The target is a protein from Ignavibacteriales that contains a type IX secretion system (T9SS) C-terminal target domain; the sequence used may be just one domain of it.

Its binding site is a stretch of strands and adjoining loops, with hydrophobic and charged side chains close together. The binder was a nanobody, with three variable loops (CDR1, CDR2 and CDR3) on a framework.

Target sequence: MRMDGNIMSIWTALIDDSQLATGIEQEQHVPSEFRLYQNYPNPFNPETTISYDLKEPAHIQLKVYNVLGLEIATLVDESKQPGNYKVTVNARHLERSREMASGVYVYRLTTGKSEAVCKMVYLK

Starting nanobody: QVQLVESGGGLVRTGGSLRLSCAASGSDVSILLAKWYRQAPGLQREWIATIMGGGPPTYASSVEGRFTGSRENEETVYLYLNNLEPEDTAVYYCEVLLISSDDGYWGQGTQVTVSS

Computed backbone of the complex, before any changes:
């Protein structure tokens, strides 16, 4: 069982200043929590989408590992602003060799302070 | 039925060390990954380390260089706490994800108390 004890506060004003400084014309949505979602579809073949939320600016890494704990891909490695994000993963392009084997994999989203992990299943 | 037990907590002086253990028992209990968290009184739970299979562990910046995770075998992981400070006082929890299950499992926690 997970405990998601958040104290909701109003952070929008600080982030709104940051968005206005960039001149971006888009919906201003700041998630209330750092979250990594289960990929869809799962199992997948050959494509799946990974979604995640950032509540604050961070340098993030989103990586894929096999069951032995070996990293097989880096999907994201960059600084991002708060928001909702999606990454499409194609198993045929993910592993350094030719194709991923069918099996269980892990994708992991990290910042300096936070981490989330999910399991995904590739069925060729 | 899967059971997860943390152990190894205790009272230690500033600068001391402890080894925490996280052990899974039951059918099909091969650990895919284990995550360590801690929760001090009145604070939110904080992720501190992740151990996966044979790959290198990752750490929160607050503990990097002082804490070291390792995997003993498919059913047990350790967290070595070194150079402990009073602010490390907390209940330490392990959450594991098994290869065979979509749900994570938590233990009841082990208390670490660091005195001046």
């Amino acid at each position: 069982m997970r405990m998601d004890g958040n104290i909701m506060s109003i952070w929008t004003a600080l982030i709104d200043d940051s968005q206005l400084a960039t001149g971006i014309e888009q919906e201003q949505h700041v998630p209330s929590e750092f979250r990594l979602y289960q990929n869809y579809p799962n199992p997948f073949n050959p494509e799946t989408t990974i979604s995640y939320d950032l509540k604050e600016p961070a340098h993030i890494q989103l990586k894929v590992y096999n069951v032995l704990g070996l990293e097989i891909a880096t999907l994201v490695d960059e600084s991002k602003q708060p928001g909702n994000y999606k990454v499409t993963v194609n198993a045929r392009h993910l592993e350094r060799s030719r194709e991923m084997a069918s099996g269980v994999y892990v994708y992991r989203l990290t910042t300096g302070k936070s981490e989330a992990v999910c399991k995904m299943v590739y069925l060729k | 039925q899967v059971q997860l037990v943390e152990s190894g907590g205790g009272l230690v002086r500033t600068g001391g060390s402890l080894r925490l253990s996280c052990a899974a028992s039951g059918s099909d209990v091969s650990i895919l990954l284990a995550k360590w968290y801690r929760q001090a009184p009145g604070l939110q739970r904080e992720w501190i380390a992740t151990i996966m299979g044979g790959g290198p562990p990752t750490y929160a910046s607050s503990v990097e260089g002082r804490f070291t995770g390792s995997r003993e075998n498919e059913e047990t992981v350790y967290l070595y706490l070194n150079n402990l400070e009073p602010e490390d006082t907390a209940v330490y929890y392990c959450e594991v994800l098994l290869i065979s299950s979509d749900d994570g499992y938590w233990g009841q926690g082990t208390q670490v108390t660091v005195s001046s």

Numbering runs sequentially along each chain and follows no antibody scheme. Nothing here was measured: every structure and every effect on binding is a prediction.

The target's strands presented Tyr65, Val104, Val106, Arg108, Glu115, Val117 and Lys119, and a loop supplied Asn66 through Gly69. Each trial swapped binder residues in the template, the best design up to that point.

## Trial 1: CDR1

Leucine 32, which packed against the target's Val67, Val106 and Lys119, was swapped to arginine. This was predicted to diminish binding greatly, and the template stayed. No reliable pose emerged, so new contacts could not be read. A long, positive side chain probably suited neither the valines nor the lysine.

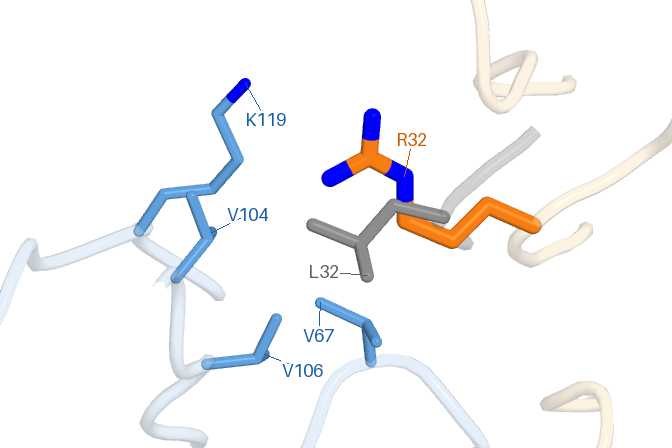
Leucine 32 (gray, old) to arginine (orange, new), with target Val67, Val104, Val106 and Lys119 (blue). Each close-up shows one of several predicted models, with close polar atoms joined by dashes; only those that persist from model to model count as bonds in the text.

## Trial 2: CDR1

The same leucine 32, nestled against the target's valines, went to tyrosine. The variant was expected to be a much weaker binder and was dropped. Again its placement was uncertain. Since tyrosine is uncharged, the shared problem may have been size.

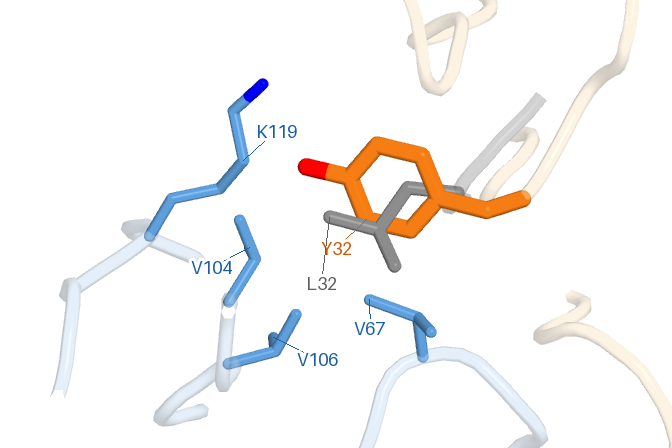
Leucine 32 to tyrosine, with target Val67, Val104, Val106 and Lys119.

## Trial 3: CDR2

Methionine 52, lying against the target's Tyr65 and Gly69, was swapped to isoleucine. A large boost in binding was predicted, and this became the template. Ile52 kept those contacts and added the target's Val106 and Arg108, while binder Leu32 reached Val104. The branched, less flexible side chain probably filled this hydrophobic spot more snugly.

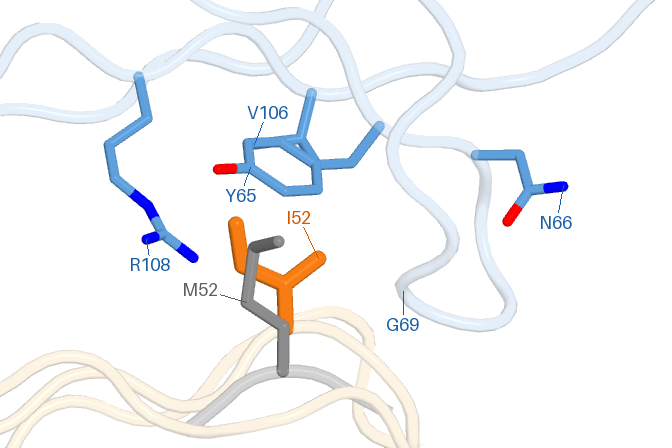
Methionine 52 to isoleucine, with target Tyr65, Gly69, Val106 and Arg108.

## Trial 4: CDR1

Serine 30, which had no lasting contact with the target, became asparagine. Predicted binding hardly moved, so serine stayed. Asn30 also made no stable contact, which likely explains the indifference, although binder Lys35 picked up packing against the target's Val117.

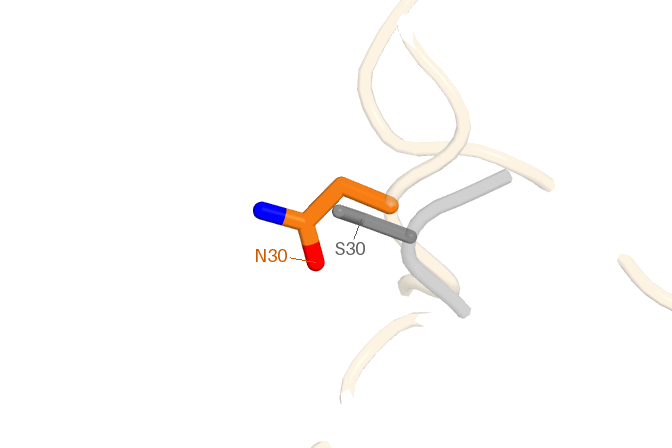
Serine 30 to asparagine, with no target residue near enough to draw.

## Trial 5: CDR2 and CDR3

This trial combined threonine 50 to alanine, glycine 54 to lysine, leucine 97 to alanine and aspartate 102 to serine. Thr50 had hydrogen-bonded to the target's Glu115, and Gly54 to Leu68, backbone to backbone. Leu97 had packed against the target's Lys119, with which Asp102 formed a salt bridge.

The set was predicted to diminish binding sharply and was discarded. Lys54 kept the backbone bond, but Ala50, Ala97 and Ser102 only grazed their partners. Binder Leu32 lost Val104, Leu33 lost Val106, and a backbone bond to Lys119 passed from Ile99 to Leu98. Shortening several contacting side chains probably loosened the interface, though no single swap could be blamed.

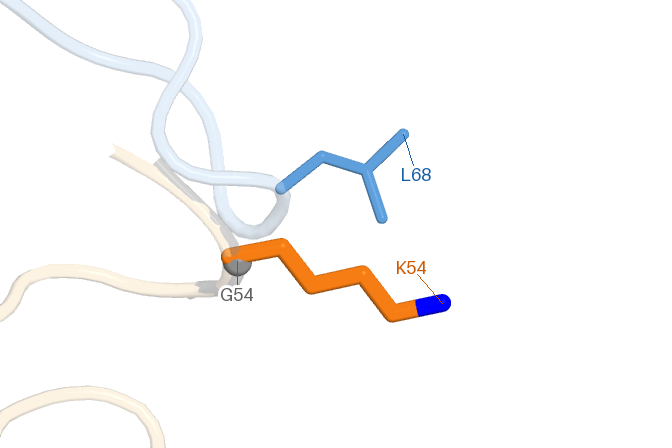
Glycine 54 to lysine, with target Leu68.

## Trial 6: CDR1 and CDR3

The swaps were leucine 33 to valine, leucine 97 to methionine, serine 101 to glutamate and glycine 104 to serine. Leu33 had rested on the target's Val106 and Val117, and Leu97 on Lys119. Ser101 had bonded to that lysine through its backbone, and Gly104 had no regular contact.

The result was expected to be a stronger binder and became the template. Each position kept its previous pattern of contacts. Binder Leu98 gained a backbone bond to Lys119, while Leu32 lost touch with the target's Val104. Extra negative charge near the lysine may have helped, but the contacts did not clearly explain the gain or single out a swap.

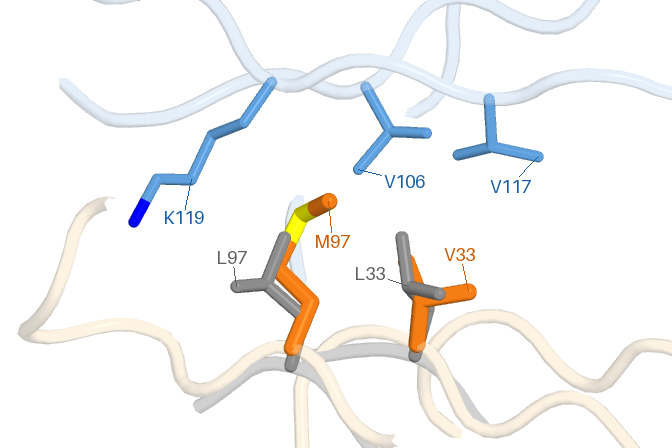
Leucine 33 to valine and leucine 97 to methionine, with target Val106, Val117 and Lys119.

## Trial 7: All three loops

Leucine 32 went to tyrosine, glycine 53 to threonine, isoleucine 99 to leucine and glutamate 101 to phenylalanine. Leu32 had packed on the target's Val67, Val106 and Lys119; Gly53 had skimmed Val67 through Gly69; and Ile99 and Glu101 had made backbone bonds to Lys119.

Together they were predicted to diminish binding severely, leaving the template in place. No trustworthy pose was found. Tyr32 had been damaging alone and might have sufficed here, but the contributions could not be separated.

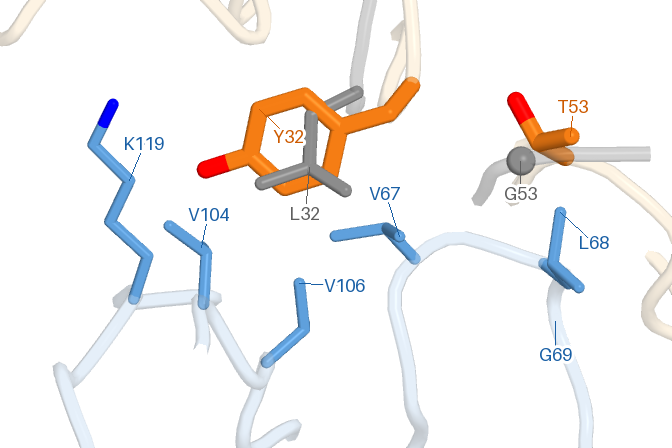
Leucine 32 to tyrosine and glycine 53 to threonine, with target Val67, Leu68, Gly69 and Val106.

## Trial 8: CDR2

Glycine 53, just brushing the target's Val67, Leu68 and Gly69, was swapped to arginine. A far weaker binder was expected, so glycine remained. Arg53 packed against Val67 and Leu68 and hydrogen-bonded to the Val67 backbone, so the new contacts did not account for the loss. The loop may have needed glycine's small size or backbone freedom.

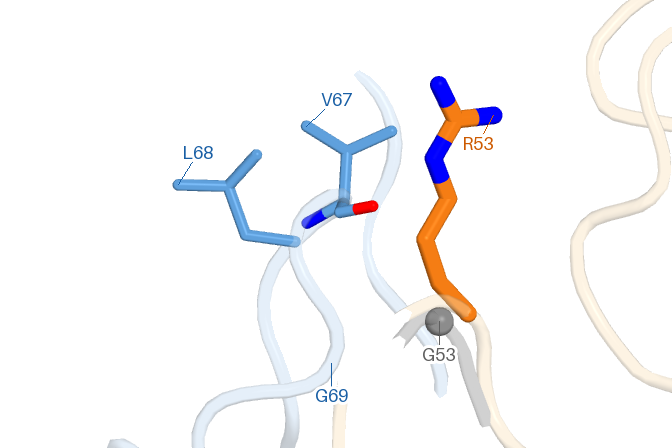
Glycine 53 to arginine, with target Val67, Leu68 and Gly69.

## Trial 9: All three loops

Here leucine 32 became phenylalanine, lysine 35 valine, glycine 55 phenylalanine and aspartate 102 asparagine. Leu32 had occupied its usual hydrophobic patch, and Gly55 had lightly touched the target's Leu68 and Gly69. In this template, Lys35 and Asp102 formed salt bridges with the target's Glu115 and Lys119, respectively.

The combination was predicted to diminish binding heavily and was not kept. Phe32 spread onto the target's Asn66, Val104 and Tyr105, Phe55 packed along Leu68 through Leu70, and Met97 reached Val117. However, both salt bridges vanished and binder Ile52 lost Val106. Crowding, lost charge pairing or both could have outweighed the added packing.

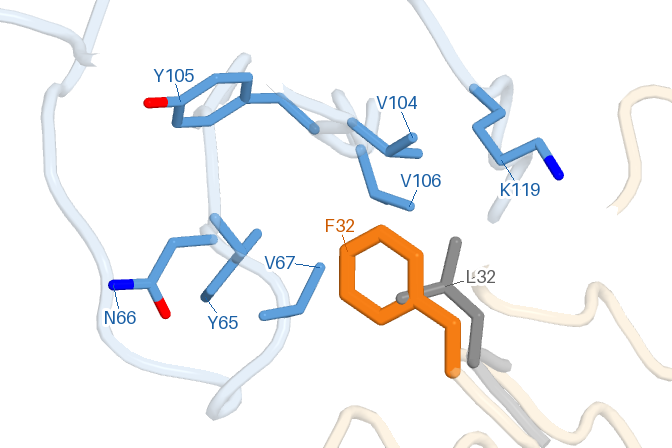
Leucine 32 to phenylalanine, with target Asn66, Val67, Val104, Tyr105, Val106 and Lys119.

## Trial 10: CDR2

Isoleucine 52, packed among the target's Tyr65, Gly69, Val106 and Arg108, was swapped to threonine. This was expected to give a much weaker binder, and isoleucine was retained. Thr52 held no consistent contact. Binder Pro56 gained a backbone bond to Arg108, but Lys35, Gly54 and Thr58 lost their polar links to Glu115, Leu68 and Arg108. Threonine is branched like isoleucine but smaller and polar, suggesting that hydrophobic bulk here steadied the surrounding interface.

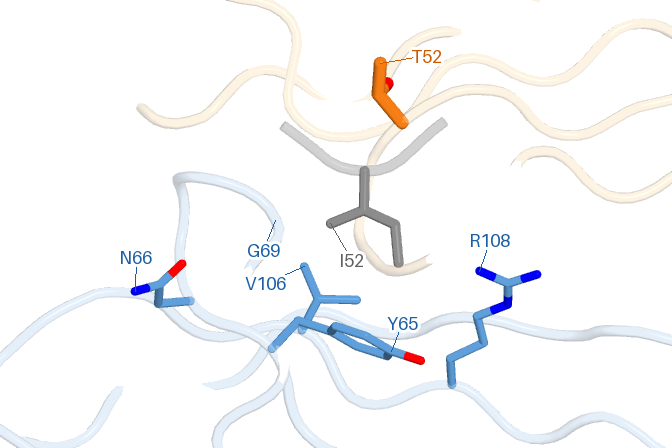
Isoleucine 52 to threonine, with target Tyr65, Gly69, Val106 and Arg108.

## Trial 11: CDR2

Threonine 58, which packed against the target's Arg108 and hydrogen-bonded to it, became asparagine. The variant was expected to bind about equally well, and the template stood. Asn58 kept the packing without the hydrogen bond, so that bond probably contributed little.

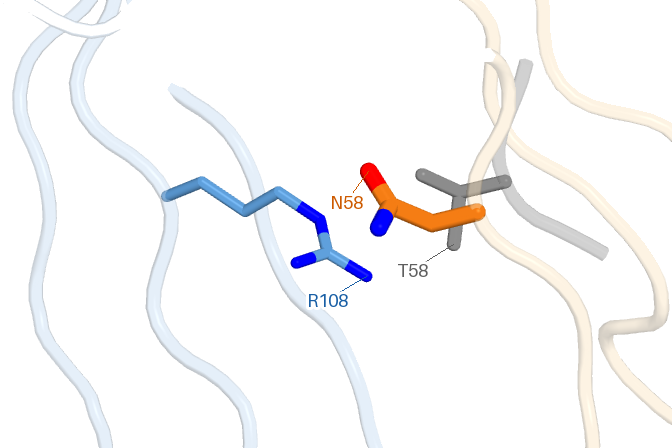
Threonine 58 to asparagine, with target Arg108.

## Trial 12: CDR2

Glycine 55, in glancing contact with the target's Leu68 and Gly69, was swapped to aspartate. The swap was predicted to diminish binding strongly and was set aside. Asp55 packed on the target's Gly69 and Leu70 with no charge partner, and with Glu71 nearby. Repulsion was possible, but a need for glycine would also fit the earlier variant carrying Phe55.

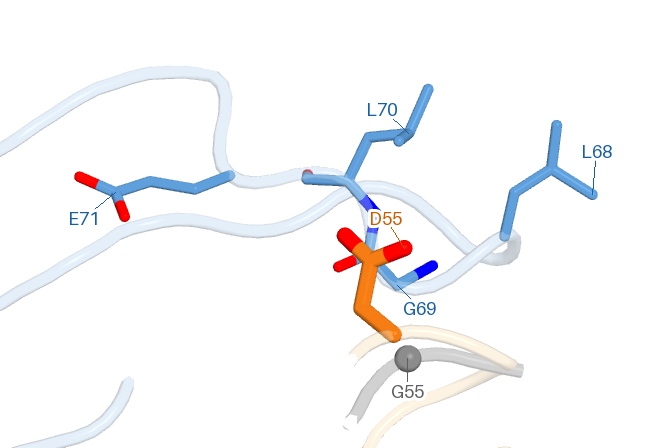
Glycine 55 to aspartate, with target Leu68, Gly69, Leu70 and Glu71.

## Trial 13: CDR3

Glutamate 101, whose backbone bonded to the target's Lys119, was shortened to aspartate. No real change in binding was predicted, and glutamate stayed. Asp101 preserved the bond and the charge, so side-chain length seemed unimportant.

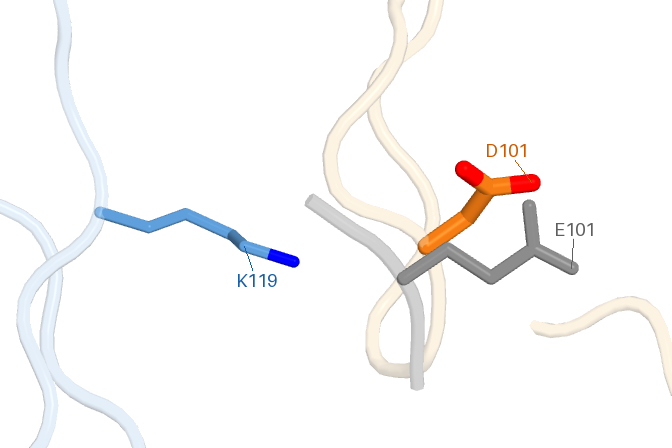
Glutamate 101 to aspartate, with target Lys119.

## Trial 14: CDR3

Serine 100, at the fringe of the target's Lys119, went to isoleucine. Expected binding stayed about level, and the template was unchanged. Ile100 remained just as peripheral. Binder Asp102 lost its salt bridge to Lys119, hinting that this pairing was dispensable.

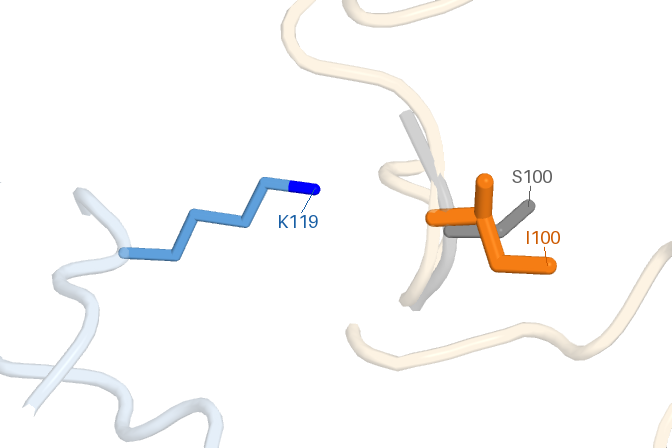
Serine 100 to isoleucine, with target Lys119.

## Trial 15: CDR2

Threonine 50, packed against and hydrogen-bonded to the target's Glu115, was swapped to lysine. A much weaker binder was expected, so threonine stayed. The complex had no dependable pose. Although lysine can pair with glutamate, it may have been too long here, or repelled by the target's Arg108. A small polar residue seemed a better fit.

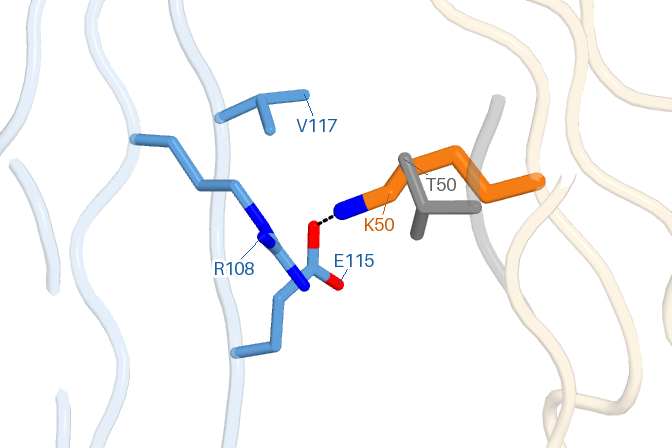
Threonine 50 to lysine, with target Arg108, Glu115 and Val117.

## Trial 16: CDR2

Glycine 53, lightly touching the target's Val67 through Gly69, was swapped to threonine alone. This was predicted to diminish binding greatly and was not adopted. Thr53 made a backbone bond with Gly69, and binder Trp47 touched the target's Ser114. But Ile52 lost Gly69 and Val106, and Gly54 lost its bond to Leu68. Even a modest side chain apparently displaced the loop, in keeping with the arginine result.

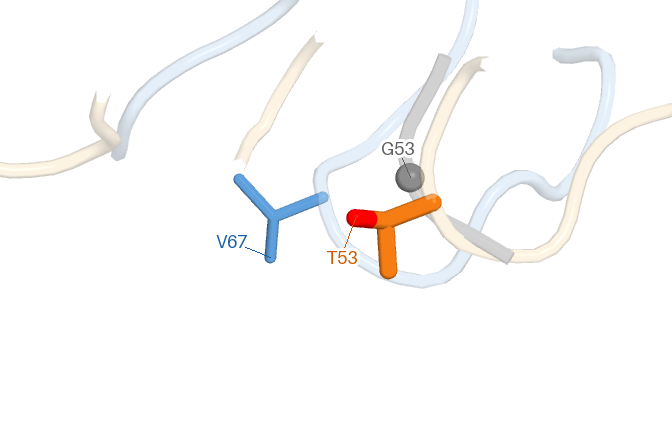
Glycine 53 to threonine, with target Val67 and the old binder superimposed on the new pose.

## What the predictions favored

The best design came from trial 6 and carried Val33, Ile52, Met97, Glu101 and Ser104. It was expected to be a far stronger binder than the starting nanobody, and its interface was modelled with confidence.

Final nanobody: QVQLVESGGGLVRTGGSLRLSCAASGSDVSILVAKWYRQAPGLQREWIATIIGGGPPTYASSVEGRFTGSRENEETVYLYLNNLEPEDTAVYYCEVMLISEDDSYWGQGTQVTVSS

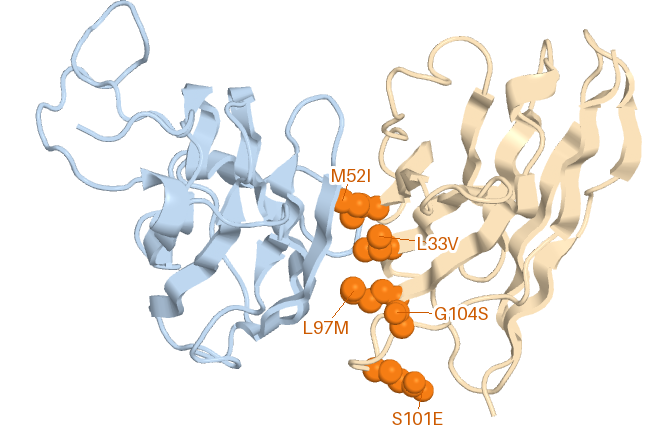
The final complex, with the target pale blue, the binder pale orange and side chains differing from the start as orange spheres.

The predictions favored medium-sized aliphatic side chains on the target's hydrophobic patch: leucine at binder position 32 against Val67 and Val106, valine or leucine at 33 against Val106 and Val117, and isoleucine at 52 between Tyr65 and Val106. They favored glycine at 53 and 55, flanking the backbone bond from position 54 to the target's Leu68.

The target's Glu115 was met by binder Thr50 and Lys35, although the lysine was never tested alone. Its Lys119 was held by Met97, Asp102 and the CDR3 backbone. Binder positions 30, 58, 100 and 101 tolerated the single swaps tried.

The predictions argued against bulky or charged residues at 32, a small polar one at 52, lysine at 50, and side chains at 53 or 55, even when these added contacts.